The target was the PH domain-containing protein from Neognathae.

Target sequence: MEKKTILEELLLKKSQQKKKISPINYKKRLFVLTKANLSYYEYDKGKKGSKRGSIEIEKIRCVETVNLEESTPPARQYPFQIVYKGGLLYVYATSEESRERWLAALHKGNTIPLCTKIFK

Starting nanobody (VHH), numbered sequentially along the chain: DVQLVESGGGLVQPGGSLRLSCAASGFTFSEYNMGWFRQAPGKEREFIGAIGGKEVSRFYAVSEWGRFTISRDNSKNTLYLQMNSLRPEDTAVYYCAATLSSSFNRPGAYDYWGQGTLVTVSS

In silico complex, binder last:
Amino acid sequence: MEKKTILEELLLKKSQQKKKISPINYKKRLFVLTKANLSYYEYDKGKKGSKRGSIEIEKIRCVETVNLEESTPPARQYPFQIVYKGGLLYVYATSEESRERWLAALHKGNTIPLCTKIFK
Amino acid sequence: DVQLVESGGGLVQPGGSLRLSCAASGFTFSEYNMGWFRQAPGKEREFIGAIGGKEVSRFYAVSEWGRFTISRDNSKNTLYLQMNSLRPEDTAVYYCAATLSSSFNRPGAYDYWGQGTLVTVSS
């Protein structure tokens, strides 16, 4: 029932570094938002692949845009982050409009607060 | 010459299902973001949802999510709206629309429109 897709989009995800010296990797993932979960999948040649992760909406603490770091390349101009119990997803939208769409769906559609209201 | 032609409307009983089609011509269909709208008598046009062209994206703006599914078949230049569990309140003229704007989740972003197909939900 709560499996119906609210928003899905192919986005760029920053890989978590396990060690300080590991290179930062960026991977395209199909993100799928439902009322119950935010999930992301491999995506290759038009086809959704293996699920790479899933976060219960209840465990998401907040969402927000993040500032660009120095020397950010053009392909990574629209970052936002999703803070959850156990970690953080750092994601790059395809456009400003795409980023606003995701924040609105997460914040208003699933009652997830903005991080600026939690951390102050 | 851009054309969008909706079809598949008609009379259906409450609880029924209907699949609308929107045949597109006159532009490179796969590049355009496509949307579905409806307008009931005496009401403003309502945005139902949209599906990306170049972007792999799908969005549902209408509170009736869970009942409606948007899909497209680029090999047939056709957009679809599957409507299930129909209610009398779904009675409206249904329109498809097209845009290149990255703001395709917003109703004001749409440039090309079909003439509409009437859906009547009644006993």
């Amino acid at each position: 029932m709560e499996k119906k897709t609210i928003l899905e989009e192919l986005l760029l995800k920053k890989s978590q570094q396990k060690k300080k010296i590991s290179p930062i990797n960026y991977k395209k993932r199909l993100f799928v938002l439902t009322k119950a979960n935010l999930s992301y999948y491999e995506y290759d040649k038009g086809k959704k692949g293996s699920k790479r992760g899933s976060i219960e909406i209840e465990k998401i603490r907040c969402v927000e845009t993040v500032n660009l770091e120095e020397s950010t390349p053009p392909a990574r101009q629209y970052p936002f982050q999703i803070v959850y119990k156990g970690g953080l997803l750092y994601v790059y939208a395809t456009s400003e409009e795409s980023r606003e769409r995701w924040l609105a769906a997460l914040h208003k559609g699933n009652t997830i607060p903005l991080c600026t209201k939690i951390f102050k | 010459d851009v054309q969008l032609v909706e079809s598949g409307g008609g009379l259906v009983q409450p609880g029924g299902s209907l699949r609308l089609s929107c045949a597109a011509s006159g532009f490179t269909f796969s590049e355009y973001n496509m949307g579905w709208f409806r307008q009931a008598p005496g009401k403003e046009r309502e945005f139902i949802g949209a599906i990306g062209g170049k972007e792999v994206s799908r969005f549902y703006a209408v509170s009736e999510w869970g009942r409606f599914t948007i899909s497209r078949d680029n090999s047939k230049n056709t957009l679809y709206l599957q409507m299930n569990s129909l209610r009398p309140e779904d009675t409206a003229v249904y329109y498809c629309a097209a845009t290149l704007s990255s703001s395709f989740n917003r109703p004001g972003a749409y440039d090309y429109w079909g003439q509409g197909t009437l859906v009547t939900v009644s006993s």

All structures were predicted, and every outcome was computed from their interfaces rather than measured.

V56G/S57T/F59G, in CDR2, was predicted to impair binding relative to the starting baseline. Binder V56 had lain against target L10 and Y43, with a backbone hydrogen bond to L10, while S57 touched target E9 and F59 covered target L7 and R101. The variant could not be placed reliably. The glycines probably removed useful nonpolar surface, although no single mutation could be blamed.

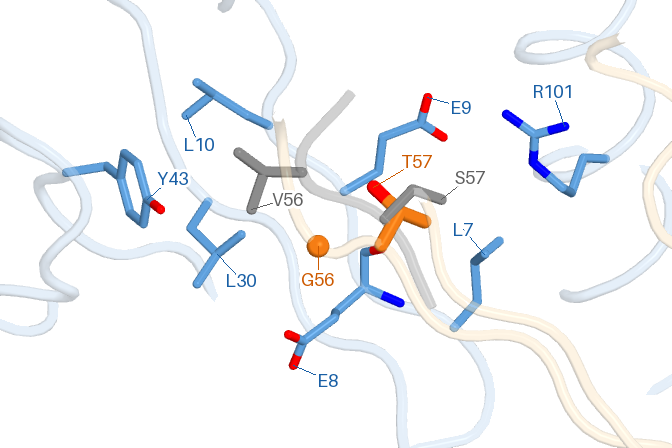
S57T and V56G laid onto the baseline pose near target E9, L10 and Y43, with old side chains gray, new ones orange and target residues blue. Each close-up shows one of several predicted models, with close polar atoms joined by dashes; the text goes by what most predictions agree on, which may be fewer bonds.

V56N/F59I/S103E was a poorer predicted binder, and its position on the target was uncertain. Asparagine brought a polar amide to the site facing target L10 and Y43, and isoleucine replaced the flat ring beside target L7 and R101. In CDR3, glutamate added negative charge where S103 had grazed the acidic target E97. Any of these could have contributed.

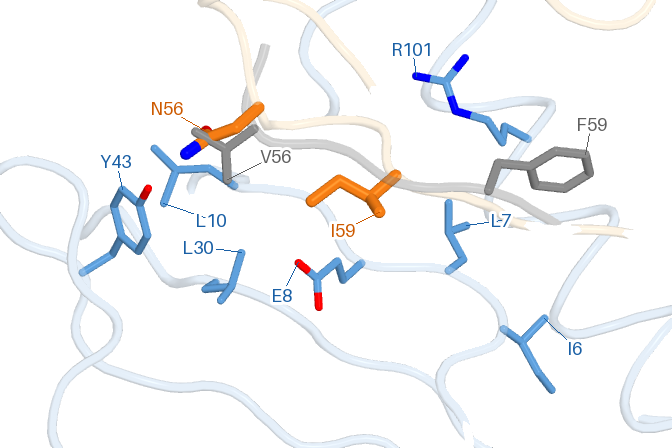
V56N and F59I overlaid on the baseline pose, with target L7, L10, Y43 and R101.

For V56I/R58G, the predicted effect was negative. Binder R58 had held target E8 through a backbone hydrogen bond, packing and a salt bridge, and the variant had no dependable bound arrangement. Glycine removed the charge and may have loosened the paired backbone, though the extra bulk of I56 could also have mattered.

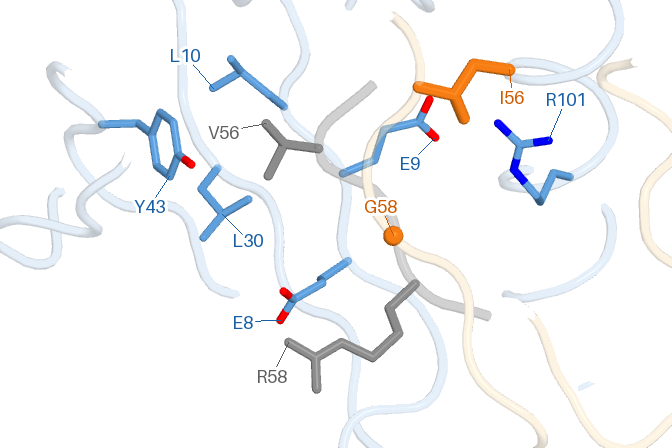
V56I and R58G superimposed on the baseline pose beside target E8, L10 and Y43.

V56E/S103D was predicted to destabilize the complex. No trustworthy placement emerged, so only the old contacts offered clues. One carboxylate would have faced the nonpolar surface of target L10 and Y43, where shedding water is costly, and the other might have repelled target E97.

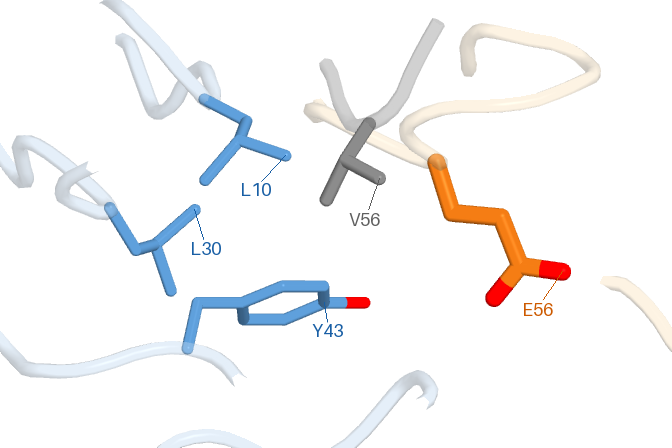
V56E laid onto the baseline pose, facing target L10, L30 and Y43.

S103R was predicted to be harmless, with no clear benefit. The longer arginine rested against target E97, which serine had hardly reached, and binder W65 gained contact with target I6. These additions did not translate into an advantage, and the starting design remained the baseline.

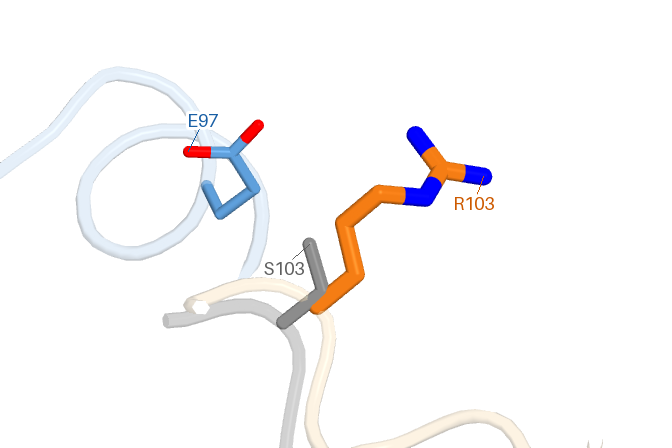
S103R beside target E97.

S57V was predicted to improve binding greatly and became the baseline. Valine lay against target E9 just as serine had, so the contacts did not explain the gain. Its preference for an extended backbone may have steadied the stretch of CDR2 in which V56 and R58 paired with the target strand.

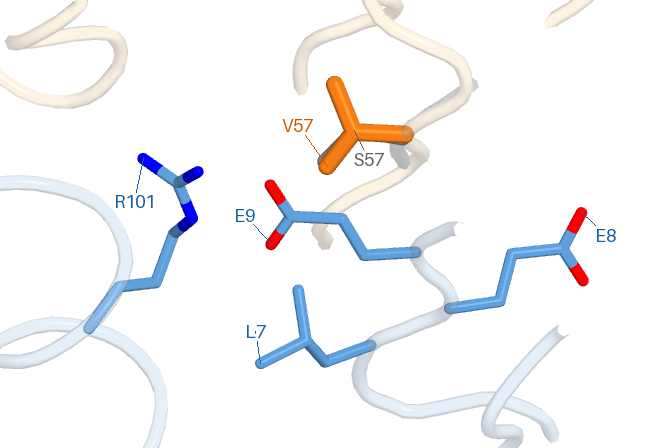
S57V with target L7, E8, E9 and R101.

V57I had a strongly negative predicted effect. Isoleucine kept the contact with target E9 and also reached target L7 and R101, the partners of binder F59. The additional carbon may have crowded a space that valine already filled adequately, so touching more of the target did not mean a better fit. V57 was retained.

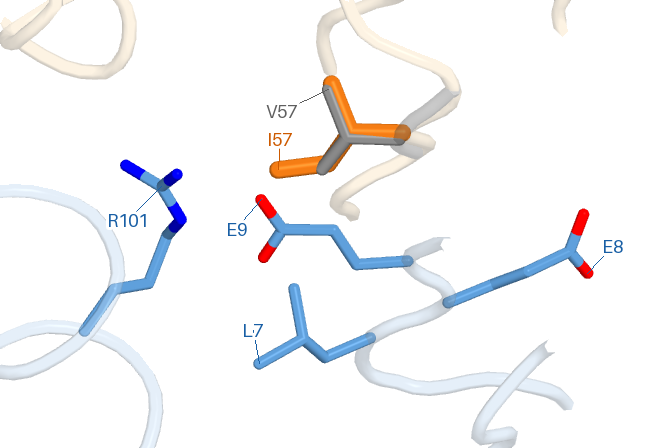
V57I among target L7, E8, E9 and R101.

S102D, in CDR3, was predicted to be very harmful and was dropped. In this baseline, binder S102 sat against target E97, whereas the variant could not be positioned with confidence. Repulsion between the carboxylates was a plausible cause in this particular loop, which had no positive charge at neighboring position 103.

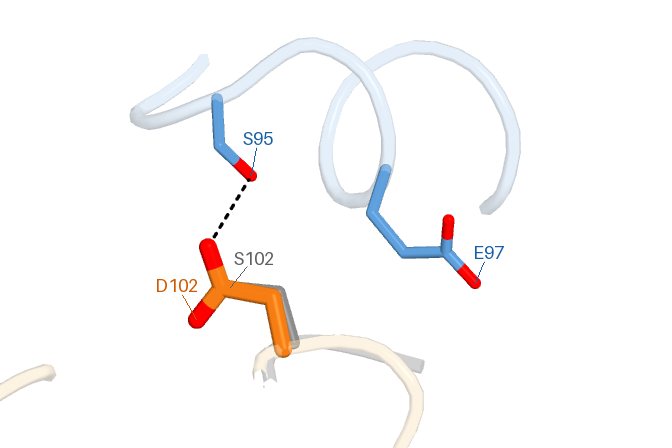
S102D near target S95 and E97.

S102T/S103R/F104M was predicted to stabilize the complex, and all three mutations entered the baseline. Binder T102 hydrogen-bonded to target E97, and R103 lay against the same glutamate and formed a salt bridge. M104 only brushed target R101, against which F104 had packed. Polar pairing with E97 may have outweighed that loss, but the credit could not be divided, and S103R alone had been neutral earlier.

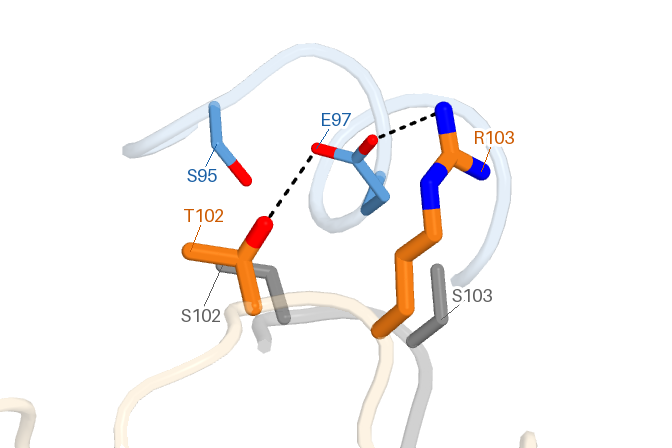
S102T and S103R with target S95 and E97.

E55S/F59L was a much poorer predicted binder and was not kept. Binder E55 had touched target T94, while serine found no lasting partner. L59 still met target L7 and R101. Elsewhere, binder Y60 gained contact with target T5, and T102 gained a backbone hydrogen bond to target R101. Leucine may have been a weak substitute for an aromatic face beside arginine, although its effect was not isolated.

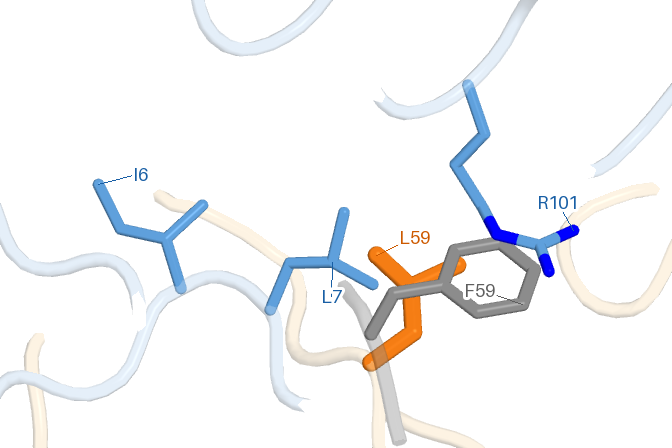
F59L next to target I6, L7 and R101.

R58F/F59Y was predicted to impair binding severely, leaving the baseline unchanged. The variant's bound geometry was unresolved. Phenylalanine could not reproduce the salt bridge from binder R58 to target E8, and tyrosine added a hydroxyl that may have fitted poorly by target L7 and R101.

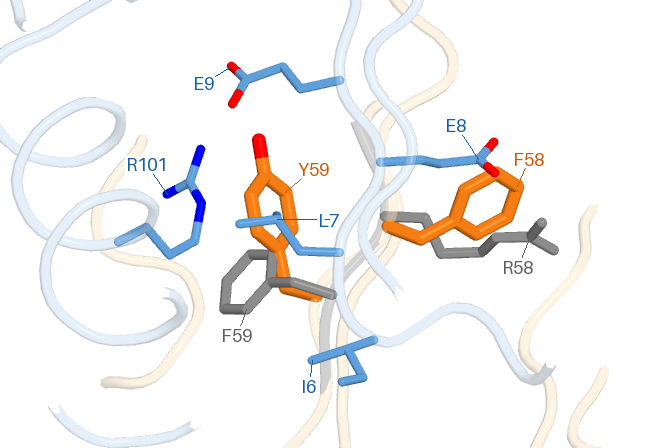
R58F and F59Y overlaid on the baseline pose, with target L7, E8 and R101.

E55Y/T102D was predicted to be helpful and was carried forward. Binder Y55 gave up the contact with target T94 and made no consistent replacement. D102 hydrogen-bonded to target S95 instead of E97, while resting against E97, and framework T69 gained a hydrogen bond to target K4. Aspartate at 102 had been very unfavorable earlier. The neighboring R103 may now have offset its charge, but Y55 and M104 also distinguished the two backgrounds.

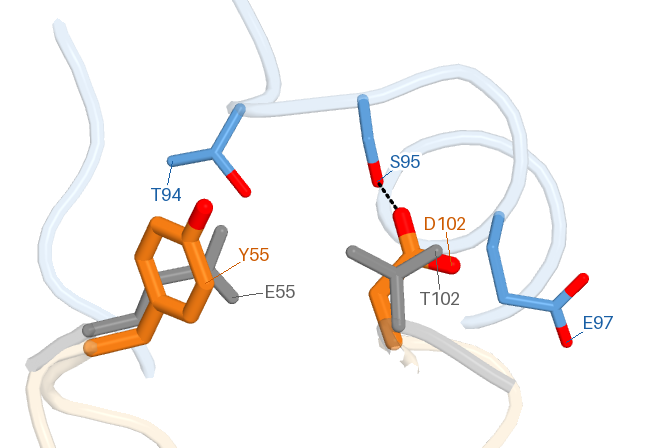
E55Y and T102D with target T94, S95 and E97.

The predicted effect of V56Y/M104L/G108S was negative, and the baseline stood. Binder Y56 kept the backbone bond to target L10, hydrogen-bonded to target E8 and lay against E8, L30 and Y43, but no longer packed against L10. Binder positions 104 and 108 still had little or no contact. D102 gained a salt bridge and a backbone hydrogen bond to target R101, while framework Y60 and T69 lost target I6 and K4, respectively. The larger ring may have shifted the binder at the framework's expense.

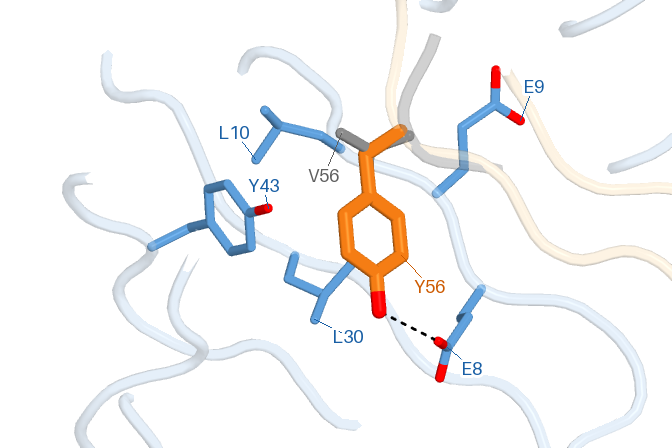
V56Y among target E8, L10, L30 and Y43.

R58N/F59W/N105G was predicted to destabilize the complex markedly and was set aside. Binder N58 preserved the backbone bond and packing with target E8 but lost the salt bridge, and W59 still covered target L7 and R101. G105 lost a faint contact with target E97, while D102 gained a backbone hydrogen bond to target R101. The missing charge, the bulkier ring and a more flexible CDR3 were all possible causes.

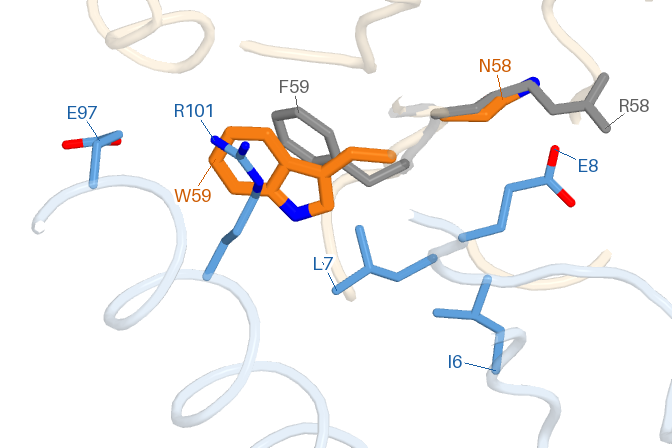
R58N and F59W beside target L7, E8 and R101.

V56Y/D102G was a far poorer predicted binder. Here binder Y56 contacted target E8, L10, L30 and Y43, with a hydrogen bond to E8 and the backbone bond to L10 intact. G102 exchanged the contacts with target S95 and E97 for a backbone hydrogen bond to target R101, and binder R103 gained a salt bridge to target E100. The new contacts apparently did not compensate for a bulky residue at 56, a looser CDR3, or both.

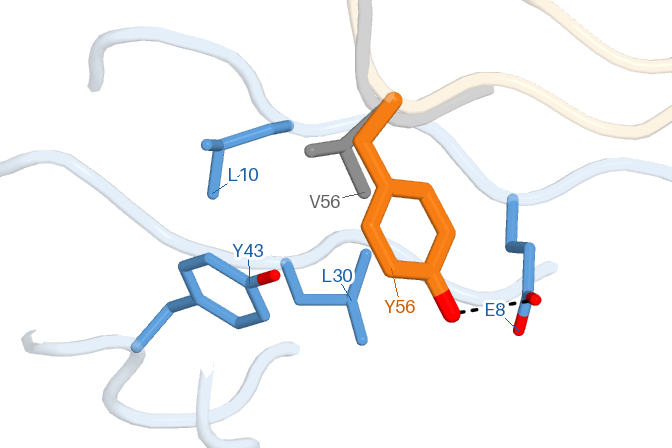
V56Y facing target E8, L10, L30 and Y43.

The best design overall carried E55Y/S57V/S102D/S103R/F104M. It was a far better predicted binder than the start, and its interface was modelled with moderate confidence.

Final sequence: DVQLVESGGGLVQPGGSLRLSCAASGFTFSEYNMGWFRQAPGKEREFIGAIGGKYVVRFYAVSEWGRFTISRDNSKNTLYLQMNSLRPEDTAVYYCAATLSDRMNRPGAYDYWGQGTLVTVSS

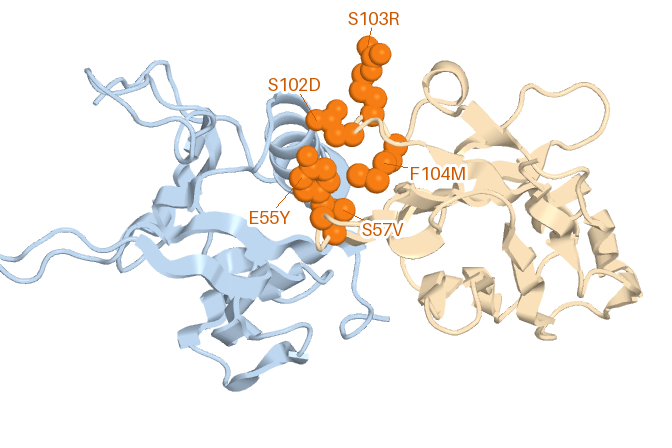
The whole final complex, with the target pale blue, the binder pale orange and side chains that differ from the start as orange spheres.

Taken together, the predictions favored a binder that paired its backbone with the target strand, through V56, R58 and Y60 to target L10, E8 and I6, respectively. They favored a compact nonpolar valine at 56 against target L10 and Y43, arginine at 58 for the charge of target E8, and phenylalanine at 59 over target L7 and R101. These preferences came from combined mutations. The cleanest evidence was at 57, where valine far outperformed both serine and isoleucine. Framework W65 extended the final interface across target I6, K35, A105 and G109, and T69 hydrogen-bonded to target K4.

In CDR3, the predictions favored a short hydrogen-bonding side chain at 102 together with arginine at 103, facing target S95 and E97. They disfavored aspartate at 102 in the original loop, and variants carrying glycine, polar or larger residues at 56, an uncharged residue at 58, or any tested replacement for F59. Additional contacts alone were not a reliable sign of better predicted binding.